User: A lone tryptophan lies in a largely helical site on my target, a putative transcriptional regulator, and I have a nanobody design aimed there.

Target: MSEMSENGRCEDLVADCRLRAATDLFAHTWDPVVLAALRPGPRRRHELRVVIGGMSDKVLTEALRRLGSHGLVARRPVAQAPTRIEYALTALGESLVDGPMRALGDWITEHGDELLDGQDNPAETRHRPTTV

Starting binder: QVQLVESGGGLVQAGGSLRLSCAASGFLFFGYVMGWYRQAPGKQRELVAAINPAGDAAYADFVKGRFTISRGNAKNTVYLQMNSLSVEDTAVYYCATLENFDIDNNEALYWGQGTQVTVSS

The predicted pose of the binder on its target:
């Protein structure tokens, strides 16, 4: 069974596939957490598990695979211990963390209560003027 | 850039309770281990509690179940609920971001300015 060739042409989609690729980064709960946990510096796999907590080896493996496939995280041997593997943000990964992710975090800090209030206290519908 | 602002300190009677809060900004809070240190007069700072992104908590032995660390990721805030306070808990309490999740072997990356907790007999 063949895939449709239109997957390579973003302009042919109802939504831009670049926009979908960006929003898919947030479709998995742990992916942004792994990115944030790597901002201070490179970490080995077991260090990531301990620092983040609450996820299985399998969940971490899948997160690292997805982040690597997007070019956001690099897997590399430790220079003086080549059987050890560490993970680090790439330049693209750093730009994502320092730019859009930080901006979203700042926005939520400033407006998070407003979002929660909207869920608990729906805005009243304003009357439109009635013309006679 | 990175800011950690503690609040909730004050004077309390022995046996009483206080809830400390720490508002964080300038970094991706949800991906960091957060913690509380304290420093009594003439003593070195000591790690009181730590909490990782998943919400796992670790406590120093002297806490003895009296304190609870928690985090509100939607509000970028970490809390320390302190119950059954004694005079020995009198200290400046500092919010911090931590390098790892280990109560006995850890380092802070960033510090707040601290909030005074005073327990009177």
């Amino acid at each position: 069974m063949s895939e449709m060739s239109e997957n390579g042409r973003c302009e042919d989609l109802v939504a831009d596939c670049r926009l979908r690729a960006a929003t898919d980064l947030f479709a998995h709960t742990w992916d942004p957490v792994v990115l944030a946990a790597l901002r201070p510096g490179p970490r080995r796999r077991h260090e990531l598990r301990v620092v983040i907590g609450g996820m299985s080896d399998k969940v971490l493996t899948e997160a690292l695979r997805r982040l690597g496939s997007h070019g956001l995280v690099a897997r590399r041997p430790v220079a003086q211990a080549p059987t050890r593997i560490e993970y680090a943000l790439t330049a693209l990964g750093e730009s994502l963390v320092d730019g859009p992710m930080r901006a979203l975090g700042d926005w939520i800090t400033e407006h998070g209560d407003e979002l929660l209030d909207g869920q608990d206290n729906p805005a009243e519908t304003r009357h439109r003027p009635t013309t006679v | 850039q990175v800011q950690l602002v503690e609040s909730g300190g004050g004077l309390v009677q022995a046996g009483g309770s206080l809830r400390l809060s720490c508002a964080a900004s300038g970094f991706l809070f949800f991906g960091y281990v957060m913690g509380w240190y304290r420093q009594a007069p003439g003593k070195q700072r000591e790690l009181v509690a730590a909490i990782n992104p998943a919400g796992d908590a670790a406590y120093a032995d002297f806490v003895k179940g009296r304190f609870t660390i928690s985090r509100g990721n939607a509000k970028n805030t970490v809390y320390l609920q302190m119950n059954s306070l004694s005079v020995e808990d009198t200290a400046v309490y500092y919010c911090a971001t931590l390098e790892n999740f280990d109560i006995d072997n850890n380092e802070a990356l960033y510090w707040g300015q601290g909030t005074q907790v005073t327990v009177s007999s």

How do they meet?

Expert: All structures and binding outcomes here are computed predictions, not measurements. The binder's CDR1 loop lies against target Pro32, Val33 and Met101, CDR2 meets target Ile52, and CDR3 reaches target Pro40, Arg43 and Val50. Numbering runs sequentially along each chain, without an antibody scheme.

User: Would Leu28Trp in the binder be a gain or a loss for binding?

Expert: Neither one, as predicted, so the parent sequence, the best design so far, stays. In CDR1, leucine touches target Ala36, Val97 and Met101. Tryptophan keeps Met101 and reaches Phe26, Pro32, Leu104 and Ile108, but binder Phe30 leaves target Pro32 and Val33, perhaps cancelling the benefit.

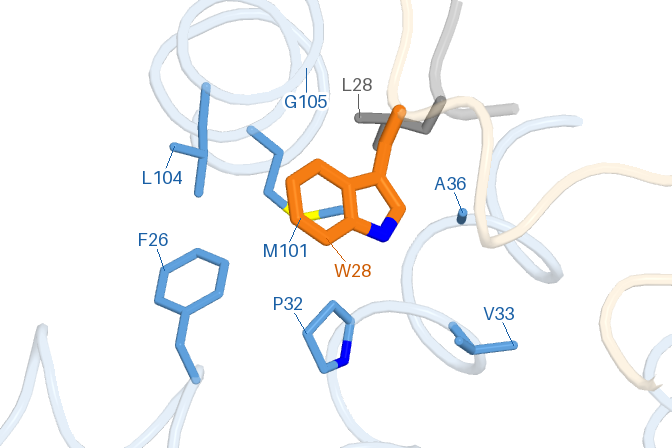
Leu28Trp near target Phe26, Pro32 and Met101, with the old side chain gray, the new one orange and target residues blue. In every panel, a dashed line is a polar contact in that particular model; the text goes by what most predictions agree on, which may be fewer bonds.

User: Does Gly31Ala weaken binding?

Expert: No, it strengthens predicted binding and joins the parent sequence. This CDR1 glycine only grazes the target, whereas alanine rests against target Val33. Its methyl group probably fills a small hydrophobic gap, and may also stiffen the loop.

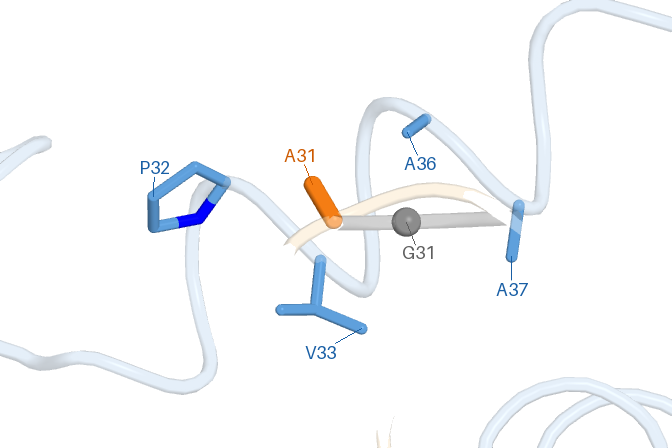
Gly31Ala beside target Val33, Ala36 and Ala37.

User: Characterise the binding outcome of Glu99Leu.

Expert: Impaired binding is predicted. Either CDR3 residue touches target Pro40 and hydrogen-bonds to Arg43 through its own backbone. The cost may be indirect, since binder Asn52 loses its hydrogen bond to the backbone of target Val50.

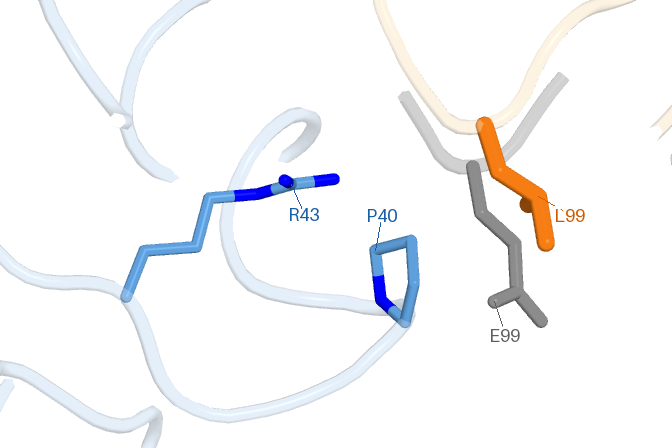
Glu99Leu beside target Pro40 and Arg43.

User: Is the Asn100Leu variant a gain or a loss, in your view?

Expert: Seemingly a large loss, with no reliable binding arrangement predicted. This CDR3 asparagine hydrogen-bonds to target Arg43, and leucine's side chain cannot, which is a likely cause.

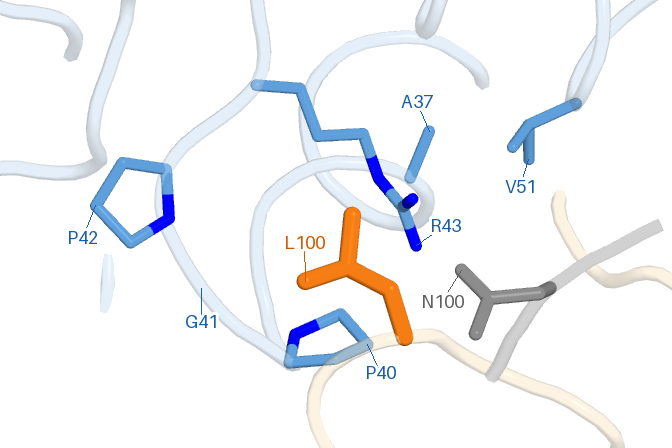
Asn100Leu overlaid on the parent's pose, near target Pro40, Arg43 and Val51.

User: What happens to affinity with Leu28Asp?

Expert: Predicted affinity falls sharply, and the binder's placement becomes uncertain. Leucine sits against target Met101 and Leu104, a greasy patch where burying a charge is probably costly.

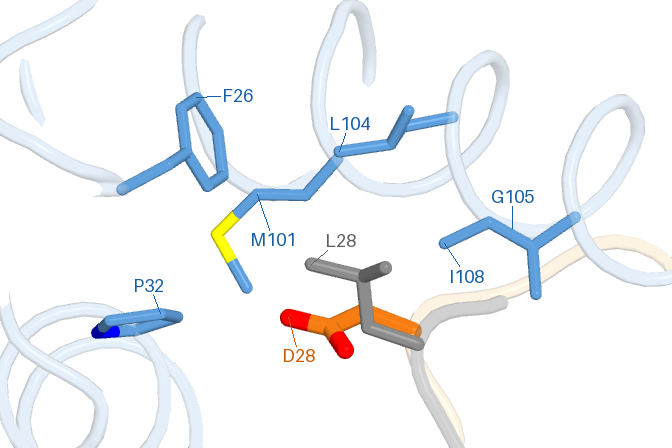
Leu28Asp overlaid on the parent's pose, near target Met101 and Leu104.

User: Would Phe27Leu be a gain or a loss?

Expert: Neither, by prediction, and phenylalanine stays. Both residues merely brush target Arg102, Gly105 and Asp106, suggesting that this CDR1 side chain contributes little.

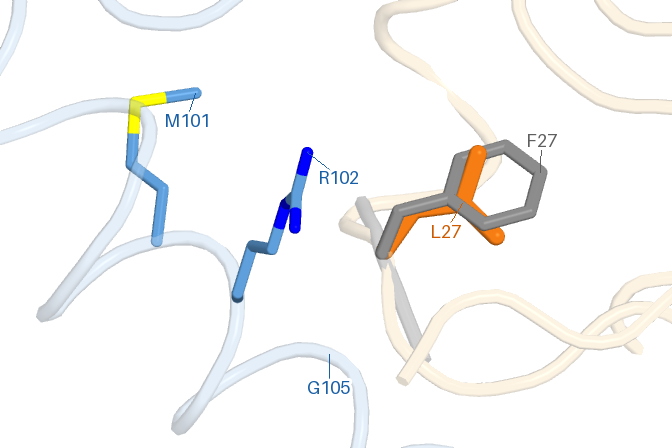
Phe27Leu near target Met101, Arg102 and Gly105.

User: Does Ala54Gly weaken binding?

Expert: No, modelled binding strengthens, and the mutation is kept. Glycine gives up alanine's contact with target Gly53 but retains the backbone hydrogen bond to Ile52, while binder Asn52 now touches target Val51. Extra flexibility may help CDR2 settle.

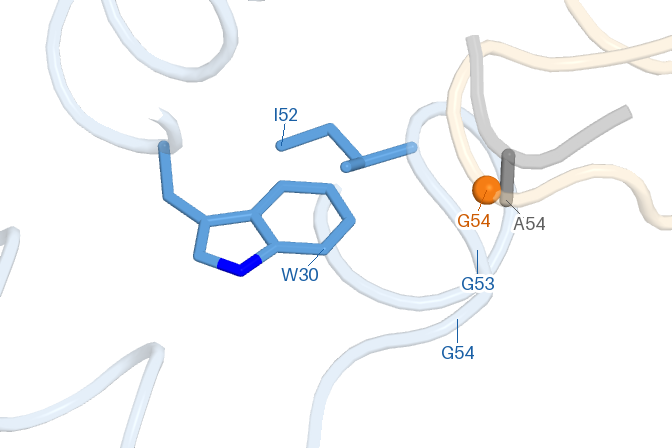
Ala54Gly near target Trp30, Ile52 and Gly53.

User: Characterise the outcome of Leu28Trp on this parent sequence.

Expert: Greatly impaired binding is predicted. Leucine touches target Met101, Leu104 and Gly105; tryptophan trades Gly105 for Phe26 and Pro32, which hardly explains the drop. The mutation is neutral in the starting design, so Ala31 and Gly54 may leave the binder less able to accommodate the ring.

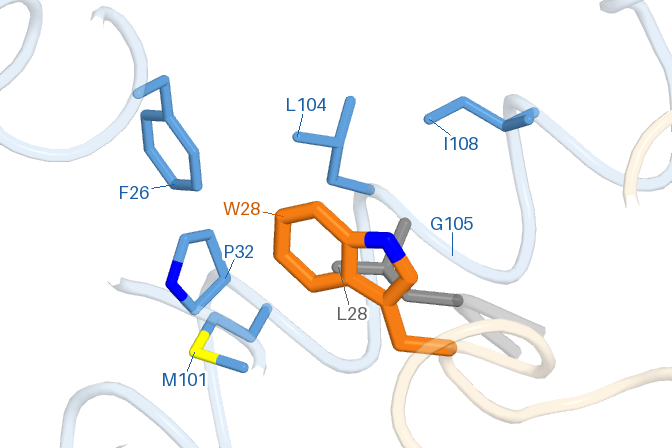
Leu28Trp among target Phe26, Pro32, Met101 and Leu104.

User: Do you see Phe30Leu as a gain or a loss?

Expert: A loss, going by the prediction. The CDR1 ring covers target Pro32 and Val33, while leucine scarcely reaches Val33, and binder Leu28 comes away from target Met101. The broader aromatic face seems to suit this surface.

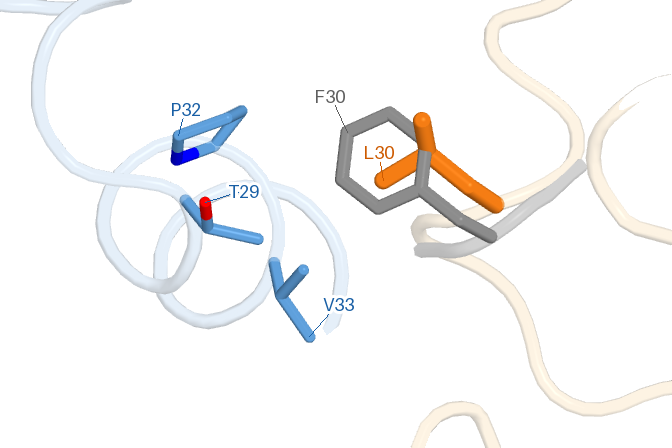
Phe30Leu beside target Thr29, Pro32 and Val33.

User: What happens to affinity when Pro53Leu is introduced?

Expert: Computed affinity falls steeply. This CDR2 proline nestles against target Val33 and Ile52. Leucine also reaches Ala37 and Val51, with a backbone hydrogen bond to the latter, but the binder shifts and its Leu28, Ala31 and Tyr32 lose contacts. The added bulk may pry CDR1 away.

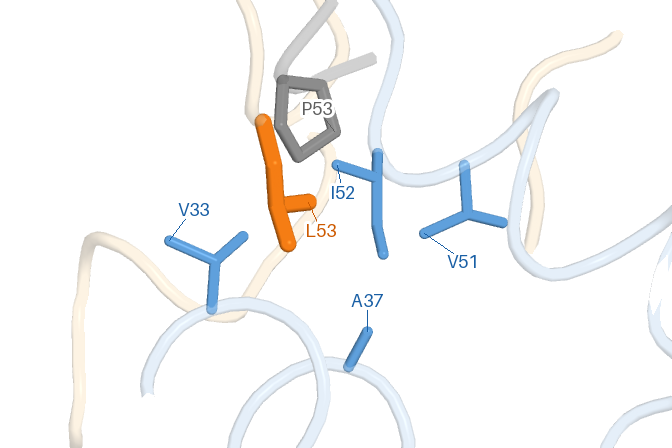
Pro53Leu among target Val33, Ala37, Val51 and Ile52.

User: Would Ala31Gly be a gain or a loss?

Expert: A predicted loss, so alanine stays. Reverting loosens the contact with target Val33, and binder Leu28 and Tyr32 part from target Leu104 and Ala36, respectively. The methyl group appears to help seat the whole loop.

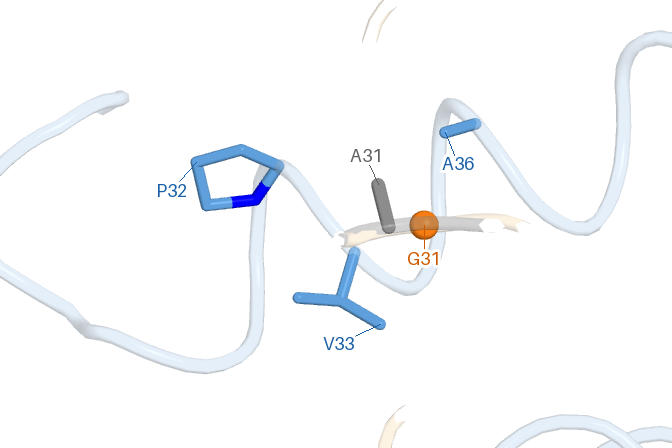
Ala31Gly beside target Pro32, Val33 and Ala36.

User: Does Asn52Leu weaken binding?

Expert: Yes, severely in the prediction, which yields no dependable placement. In CDR2, asparagine hydrogen-bonds to the backbone of target Val50 and touches Val51 and Ile52. Despite those hydrophobic neighbours, the backbone apparently calls for a polar partner.

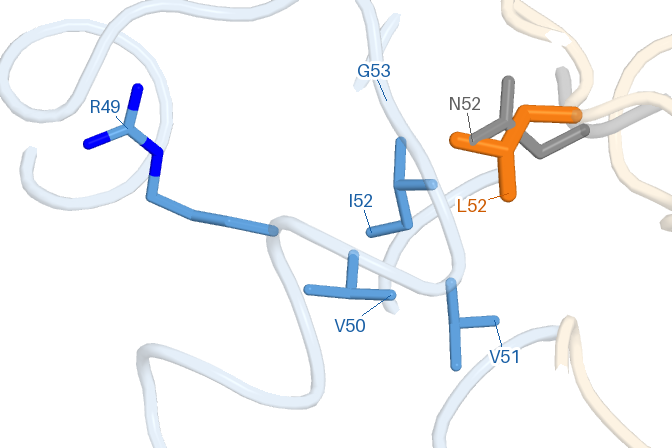
Asn52Leu overlaid on the parent's pose, near target Val50, Val51 and Ile52.

User: Characterise the outcome of Asn100Trp.

Expert: Heavily impaired binding, as modelled. Tryptophan lies against target Arg43, Glu47 and Val51 but forfeits asparagine's hydrogen bond to Arg43. Together with Asn100Leu, this suggests that hydrophobic surface cannot replace that bond.

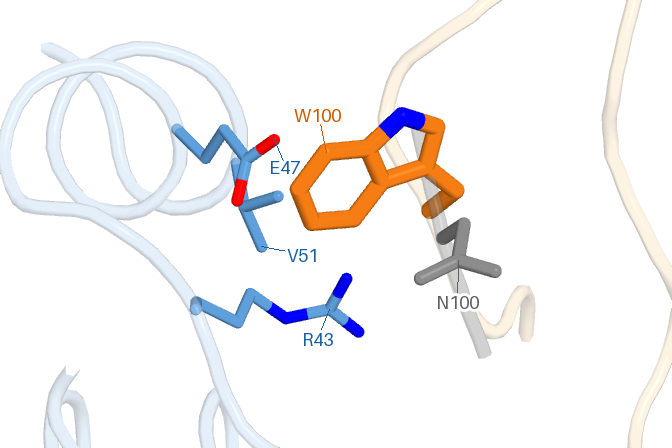
Asn100Trp beside target Arg43, Glu47 and Val51.

User: In your view, is Leu109Glu a gain or a loss?

Expert: Seemingly a gain in predicted binding, and this variant becomes the parent sequence. The CDR3 leucine has no lasting target contact, whereas glutamate forms a salt bridge with target Arg39. Binder Tyr32 and the Leu98 backbone also engage that arginine, so the charge pairing may hold it in place for them.

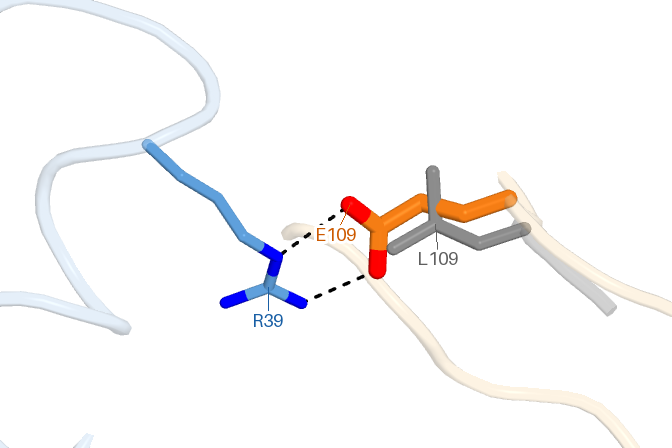
Leu109Glu beside target Arg39.

User: What happens to affinity with Pro53Ile?

Expert: Expected affinity falls a long way. Isoleucine keeps proline's contacts with target Val33 and Ile52 and adds a backbone hydrogen bond to Ile52. However, binder Phe30 leaves target Pro32, and binder Leu98 loses its bond to target Arg39. Proline's compact, rigid ring may keep the loops aligned.

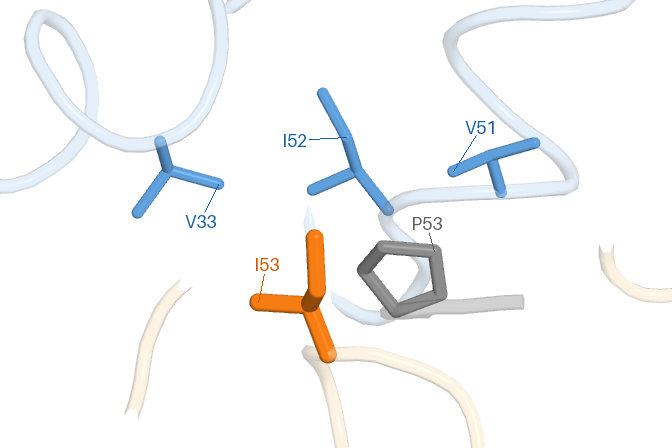
Pro53Ile among target Val33, Val51 and Ile52.

User: With Glu109 in the binder, would Asn52Leu be a gain or a loss?

Expert: A large predicted loss, again without a trustworthy binding arrangement. Glu109 apparently cannot make up for removing the amide that bonds to target Val50.

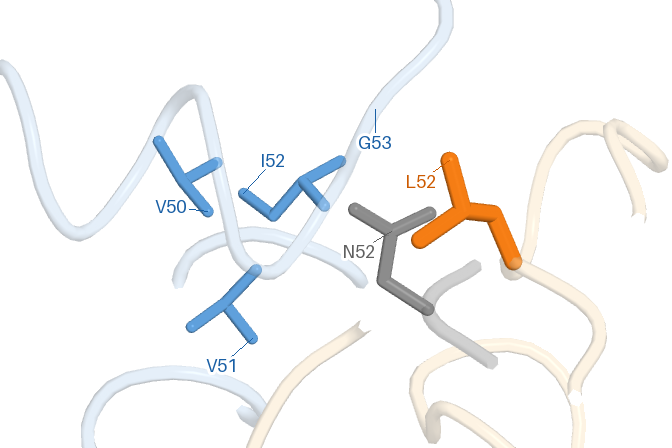
Asn52Leu near target Val50, Val51 and Ile52.

User: Does Pro53Leu weaken binding on this parent sequence?

Expert: Yes, predicted binding is far weaker. Leucine keeps proline's partners and forms backbone hydrogen bonds with target Val51 and Ile52, but binder Ser25, Leu28 and Phe30 lose contacts. Local gains again seem to come at CDR1's expense.

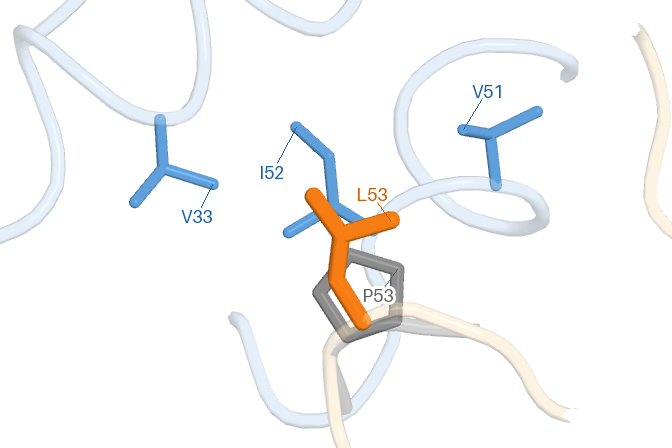
Pro53Leu beside target Val33, Val51 and Ile52.

User: Which design is best overall?

Expert: Gly31Ala + Ala54Gly + Leu109Glu, which is predicted to bind far better than the start and has a confidently modelled interface.

Final binder: QVQLVESGGGLVQAGGSLRLSCAASGFLFFAYVMGWYRQAPGKQRELVAAINPGGDAAYADFVKGRFTISRGNAKNTVYLQMNSLSVEDTAVYYCATLENFDIDNNEAEYWGQGTQVTVSS

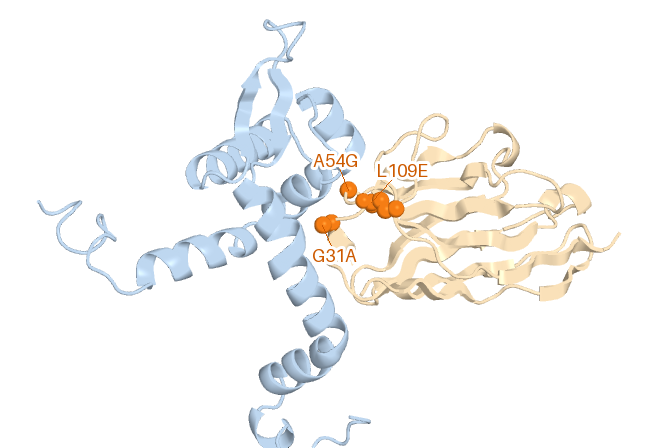
The final complex, with the target pale blue, the binder pale orange and side chains that differ from the start as orange spheres.

User: What does this target want from a binder?

Expert: In CDR1, the predictions favor well-sized hydrophobic side chains: Leu28 against target Met101 and Leu104, with aromatic Phe30 and small Ala31 on target Val33. In CDR2, they favor polar Asn52 bonding to the backbone of target Val50, then rigid Pro53 and minimal Gly54 along target Ile52. In CDR3, they favor polar partners for the target's arginines: Glu99 and Asn100 at Arg43, and acidic Glu109 at Arg39.

They argue against negative charge or a bulky ring at binder position 28, shrinking 30 or 31, branched replacements for Pro53, and hydrophobic substitutes at 52, 99 or 100. Extra local contact tends not to improve predicted binding when it sacrifices a hydrogen bond or unseats a neighbouring loop.